Biochemist: How does a nanobody grip a patch of aromatic and aliphatic side chains with charged residues around its rim? It has to cover the greasy part without stranding a charge away from water. The target is poly(3-hydroxybutyrate) depolymerase from Rhodocyclales, possibly just one domain of it.

The target sequence is: MSDIVITRKHTLGLRKARAAAERVAADLQARFDLVYTWSDSNSLVFDRPGVAGQLALARHEVALTVRLGLFYRPFRAALEDEIHAYFDREFAG

The starting nanobody is: QVQLVESGGGSVQAGGSLRLSCAASGSTSGIATRGWFRQAPGKEREGVAALLVVNGTPYYANSVKGRFTVSLDNAKNTVYLQMNSLKPEDTALYYCAAIVGSLNPSGKGKLKTYWGQGTQVTVSA

A model of the two together, with the target as the first chain:
Amino acid sequence: MSDIVITRKHTLGLRKARAAAERVAADLQARFDLVYTWSDSNSLVFDRPGVAGQLALARHEVALTVRLGLFYRPFRAALEDEIHAYFDREFAG
Amino acid sequence: QVQLVESGGGSVQAGGSLRLSCAASGSTSGIATRGWFRQAPGKEREGVAALLVVNGTPYYANSVKGRFTVSLDNAKNTVYLQMNSLKPEDTALYYCAAIVGSLNPSGKGKLKTYWGQGTQVTVSA
């Protein structure tokens, strides 16, 4: 069961969407210690103790799911809000 | 910089009790969450119990609710895990953890997690 589920439509196309996703992922890594890897050309995976998640790209859509363990659940609402803000900024076009 | 040192692990028969301790040192004023993870052989590390420092609210994994209690002694900068009614499935390496930092509405918050080296708990049938 996922604690955070976010889906956005976008008009960037896949190349620009990958660049946007990497900027979001890099910032999450820098601020929250969330290590990411590309699992294929259109999917990012976040996997560390207490957090698991996936960001999936399609030509017109970005989807993120995150499952939070005990230590991070008190931060769920704030983290979700910040991710919405990242997505609003990076996937607006 | 936060250093975490666990102690209190050991071997016990099923039904027994142990108390784990985790002393924190260094720049500890910014710690938001303290608690415990565990890792059994061949399994992923899982959260066991956590305590939100600002108000003392505890959180527990379903598998330990009613048996384990997390608590904080601010004077000693030490978090405890009281483990009662231990079962063989509680056998694991137990890690103390602390989250330092905060999130804020401006989006400029930062969180960093610190880990201890772990203390072994073994529960025999």

Structural biologist: The structures are models, and every effect on binding is an estimate that no experiment has tested. Numbering runs sequentially along each chain, without an antibody scheme.

Biochemist: The first step changes the binder with T33V in CDR1 and G109I in CDR3. What do the original residues touch?

Structural biologist: T33 rests on the target's F71, and the G109 backbone hydrogen-bonds to target R31. The pair gives a predicted gain and becomes the current lead. V33 reaches F75 as well as F71, and I109 keeps the hydrogen bond, although binder L103 loses much of its packing. Swapping a hydroxyl for a methyl plausibly suits two phenyl rings, but neither change is isolated.

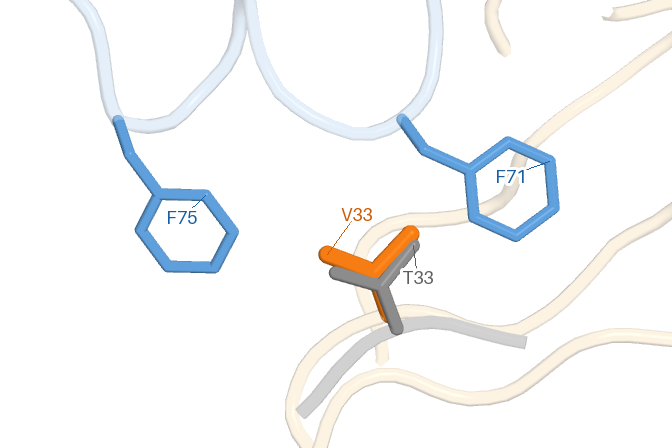
T33V beside target F71 and F75, with the old side chain gray, the new one orange and target residues blue. These views use one predicted model apiece and draw its polar contacts as dashes; a bond that most other predictions lack is treated as absent in the text.

Biochemist: What about Y59N in CDR2 with L111T in CDR3?

Structural biologist: Y59 lies against target P74. L111 touches target F32 and F75 and makes a backbone-to-backbone hydrogen bond with R31. This variant is predicted to bind worse. T111 retains those contacts, while N59 leaves P74 and only grazes target L70. Both replacements are smaller and more polar, so they probably cover the hydrophobic surface less well.

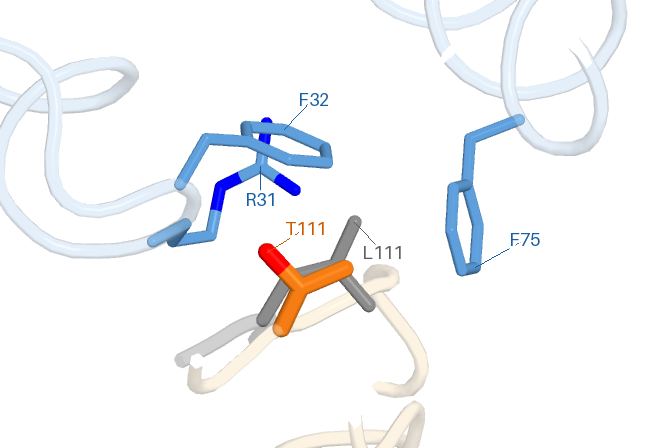
L111T with target R31, F32 and F75.

Biochemist: And A97M with L111K, both in CDR3?

Structural biologist: A97 sits against target F71, and L111 against F32 and F75. The result is a large predicted loss, with no reliable bound arrangement. Methionine may crowd F71, or lysine may bring a charge among the rings, but I can't separate the two.

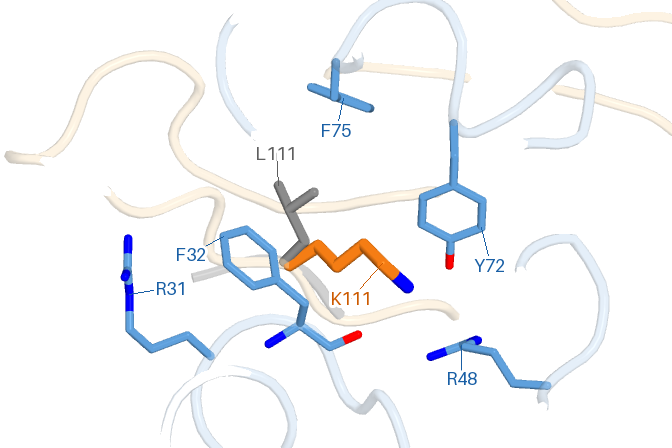
L111K laid onto the earlier design's pose, with target R31, F32, R48, Y72 and F75.

Biochemist: What happens with R34N and G35A in CDR1?

Structural biologist: Both original residues only brush target F71. The variant comes out far behind in the prediction, and its placement is uncertain. Such light contacts don't explain that. Perhaps there is no room for a side chain at 35, or the nanobody's own fold is disturbed.

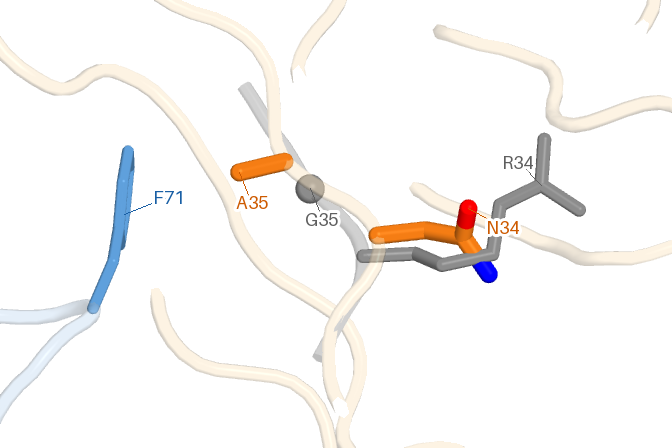
G35A and R34N near target F71.

Biochemist: Suppose R34Y is paired with T113F in CDR3.

Structural biologist: R34 grazes F71, and in the current lead T113 hydrogen-bonds to target R48 and Y72. Predicted affinity is about the same, so the lead stays. Y34 remains peripheral. F113 gives up those hydrogen bonds but settles against F71 and Y72, with a backbone hydrogen bond to target D33. The new packing may roughly repay the lost polar contacts.

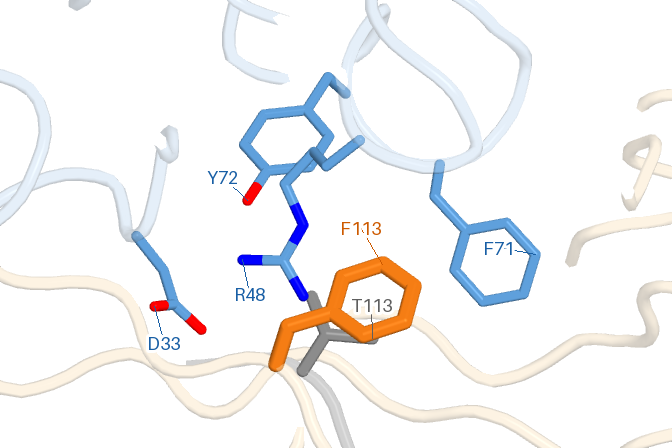
T113F among target D33, R48, F71 and Y72.

Biochemist: And R34Y together with A97M?

Structural biologist: R34 is at the edge of F71, and A97 is directly against it. This combination is predicted to be very harmful. Both replacements touch F71 much as before, so the contacts offer no explanation. Since R34Y seemed tolerated in the previous step and both A97M variants fare badly, I suspect methionine is too large here.

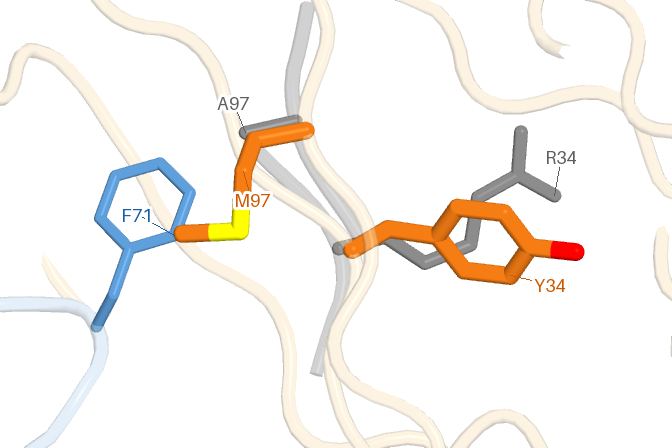
A97M and R34Y beside target F71.

Biochemist: How does G35I do with A50V in CDR2?

Structural biologist: G35 skims F71, and A50 meets both L70 and F71 of the target. Predicted affinity is much lower, and no dependable pose emerges. Branched side chains could fill the space F71 needs, in which case extra hydrophobicity would be no help.

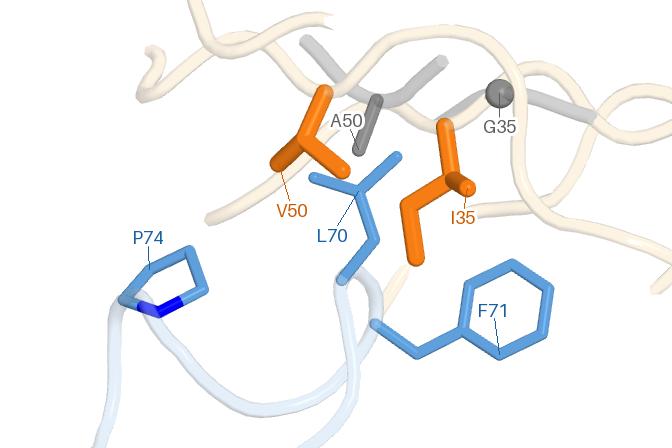
A50V and G35I with target L70, F71 and P74.

Biochemist: What if G35I comes with I109W?

Structural biologist: G35 has that marginal contact with F71, and I109 holds R31 through its backbone. The prediction shows a large loss, without a trustworthy complex. Every variant that replaces G35 has fallen far behind, which suggests glycine matters, though each carries a second change. The bulky tryptophan could also contribute.

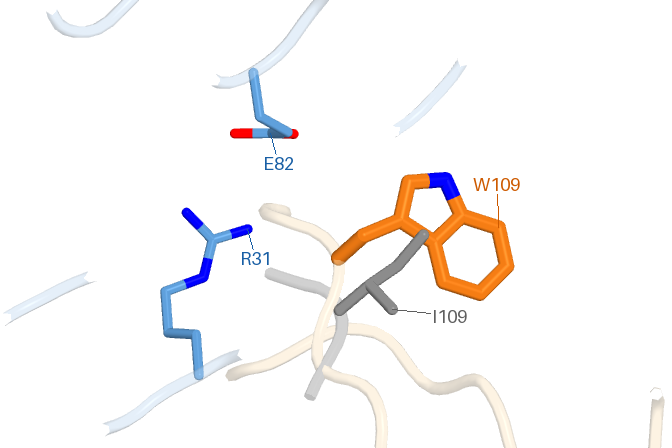
I109W near target R31 and E82.

Biochemist: What about V33P and I109F?

Structural biologist: V33 touches F71 and F75, while I109 supplies its backbone bond to R31. The variant is predicted to bind much worse, and the model cannot place it with confidence. Proline might distort CDR1, or an aromatic ring at 109 might not fit, as is also possible for tryptophan.

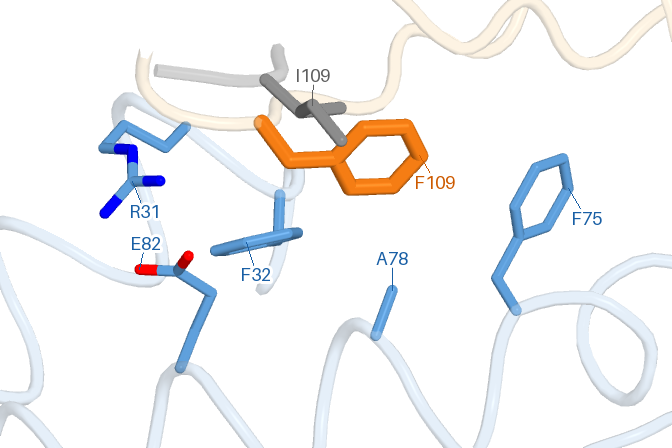
I109F with target R31, F32, F75, A78 and E82.

Biochemist: This step combines T57I in CDR2 with S102T, N104D and K108R in CDR3. Where do they sit?

Structural biologist: T57 and S102 have no persistent target contact. N104 grazes R31, and K108 lies on R31 near the like charge of target R89. Together the changes are predicted to be harmless, with no advantage, and are not kept. I57 and T102 stay off the target. D104 forms a salt bridge with R31, while R108 forms one with target E82 and hydrogen-bonds to Y86 and R31. However, R108 is near two positive charges, and binder Y59 leaves P74. Those costs may cancel the new bonds, which can be worth little when exposed to water.

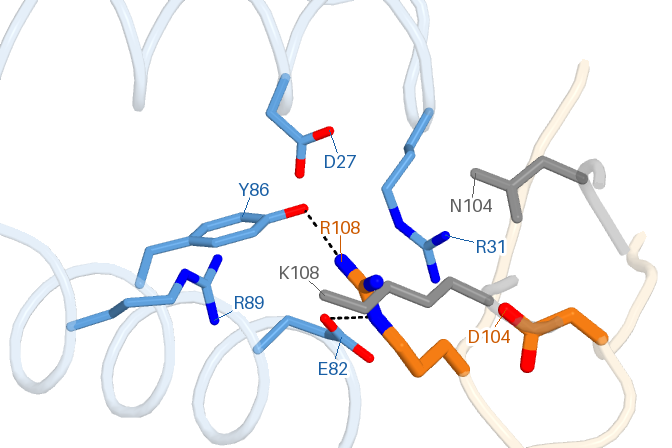
K108R and N104D with target D27, R31, E82, Y86 and R89.

Biochemist: What if the charge at 108 is reversed, using K108D with N104W?

Structural biologist: The starting point is again N104 brushing R31 and K108 resting on it, close to R89. The variant comes out behind in the prediction. W104 finds no lasting contact, D108 hardly reaches R31, and Y59 loses P74. A long side chain lying along R31 may matter more than matching its charge.

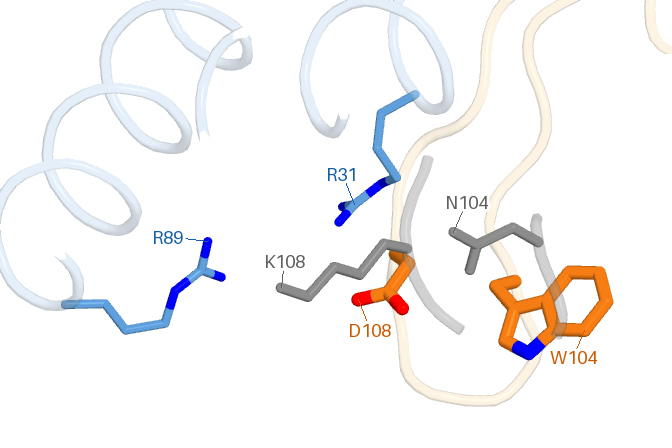
K108D and N104W near target R31 and R89.

Biochemist: And I109L with L111P?

Structural biologist: Both original residues hydrogen-bond to R31 through their backbones, and L111 also covers F32 and F75. This is a large predicted loss, with no convincing pose. Proline has no amide hydrogen and restricts the backbone, so it could break the pairing with R31. I109L looks milder but isn't tested alone.

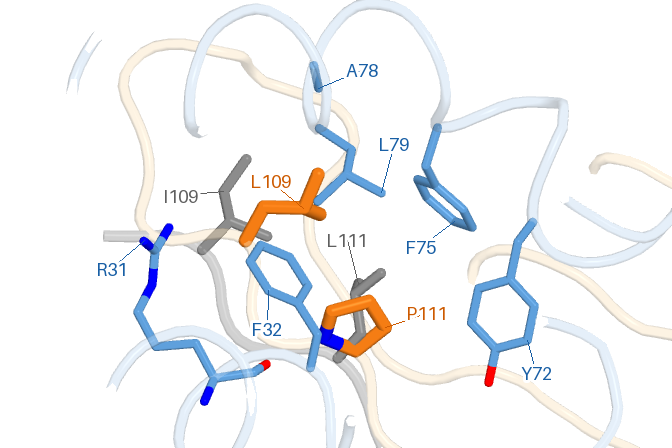
L111P and I109L laid onto the earlier design's pose, with target R31, F32, Y72, F75, A78 and L79.

Biochemist: What comes of K108R with T113M?

Structural biologist: K108 leans on R31, and T113 hydrogen-bonds to R48 and Y72. The pair is predicted to be helpful and becomes the current lead. R108 still lies along R31 despite their shared charge, and M113 packs against F71 and Y72. Flexible methionine may fit those rings better than phenylalanine does, though the different accompanying changes leave that uncertain.

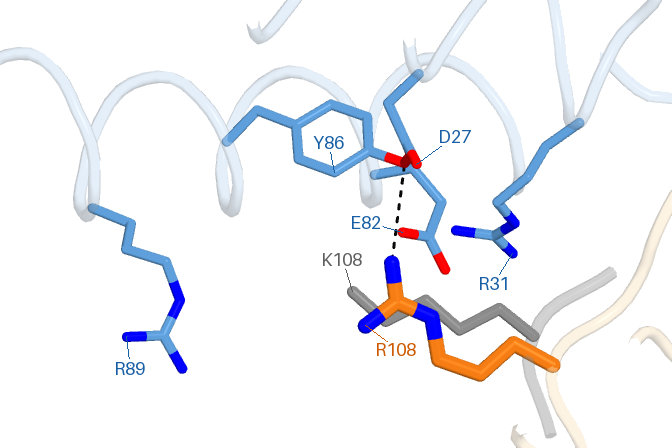
K108R with target D27, R31, E82, Y86 and R89.

Biochemist: How about I99L, N104D, K110S and K112R, all in CDR3?

Structural biologist: I99 contacts target F71, Y72 and F75. K110 rests on R31, while N104 and K112 just brush R31 and D33, respectively. Predicted affinity is higher, and all four are carried forward. L99 meets the same three rings, S110 still touches R31, and neither D104 nor R112 holds a steady contact. The contacts don't identify a cause. Leucine may fit better, or less positive charge near R31 may help.

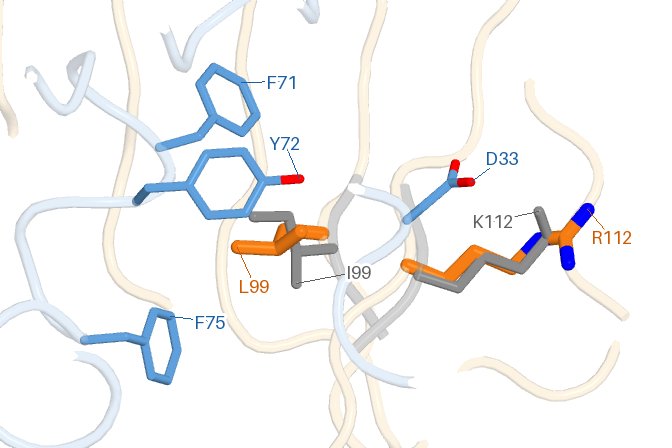
I99L and K112R with target D33, F71, Y72 and F75.

Biochemist: What about V33F with A98T in CDR3?

Structural biologist: V33 sits on F71 and F75, and A98 grazes F71. The variant comes out far behind in the prediction. F33 keeps both rings and adds P74, but binder L52 loses P74, and T98 has no stable contact. The larger ring may displace its neighbor, or threonine may unsettle the base of CDR3.

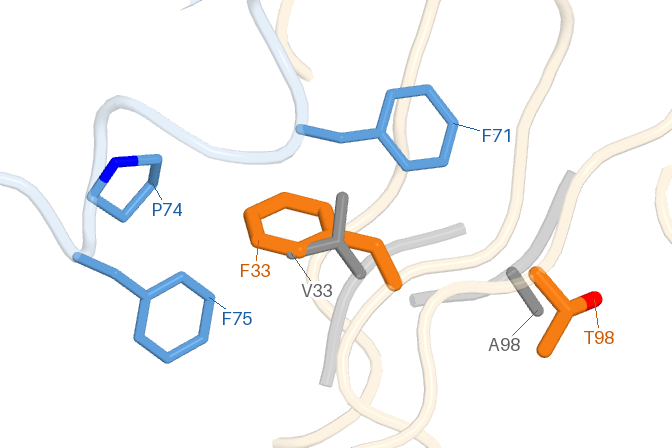
V33F and A98T with target F71, P74 and F75.

Biochemist: And L99Y with M113V?

Structural biologist: L99 touches F71, Y72 and F75, and M113 shares the first two. This variant is predicted to bind far worse. Y99 loses F75, while V113 leaves both rings and only skims target D33 and R48. Tyrosine may be the wrong shape and valine too short, leaving the aromatic cluster poorly covered.

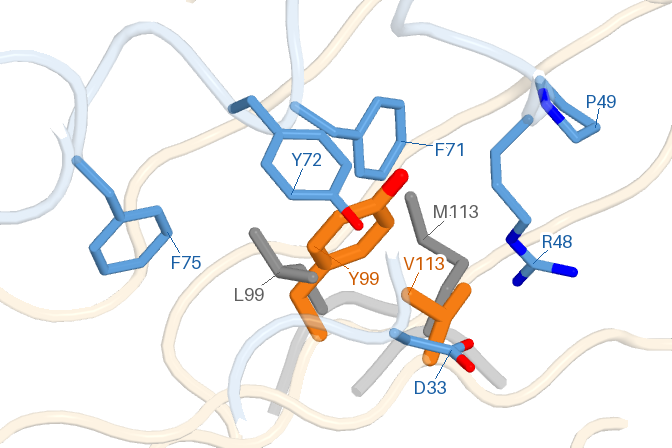
L99Y and M113V with target D33, R48, P49, F71, Y72 and F75.

Biochemist: Which design is best overall?

Structural biologist: The one carrying T33V, I99L, N104D, K108R, G109I, K110S, K112R and T113M. It is predicted to bind far better than the start, although its modeled interface is only moderately confident.

Its sequence is: QVQLVESGGGSVQAGGSLRLSCAASGSTSGIAVRGWFRQAPGKEREGVAALLVVNGTPYYANSVKGRFTVSLDNAKNTVYLQMNSLKPEDTALYYCAALVGSLDPSGRISLRMYWGQGTQVTVSA

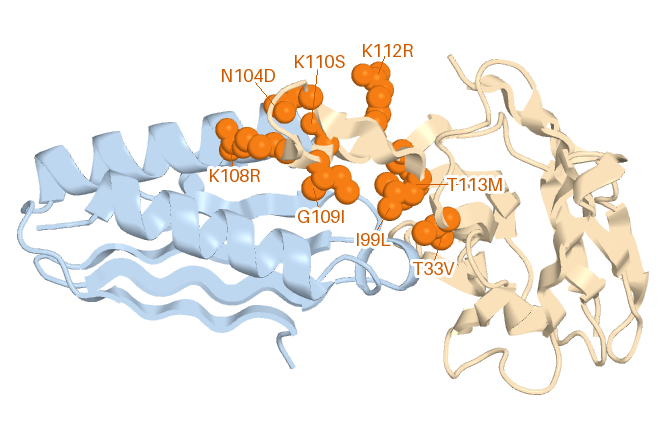
The whole final complex, with the target pale blue, the binder pale orange and side chains that differ from the start as orange spheres.

Biochemist: So what does this target want from a binder?

Structural biologist: The predictions favor medium-sized, nonpolar side chains around the target's F71, Y72 and F75, supplied by binder V33, L99, L111 and M113. They also favor keeping G35, A50 and A97 small beside F71. Binder F37, R45 and W115 cover target P49, while L52 and Y59 cover P74.

At the rim, the backbones of binder I109 and L111 hold target R31. A long side chain seems to suit 108, where arginine reaches E82 and Y86 in the final model.

The predictions argue against extra bulk near F71, aromatics at 33, 99 or 109, proline at 33 or 111, and polar replacements at 59 or 111. Because the changes always come in groups, each of these preferences is an inference.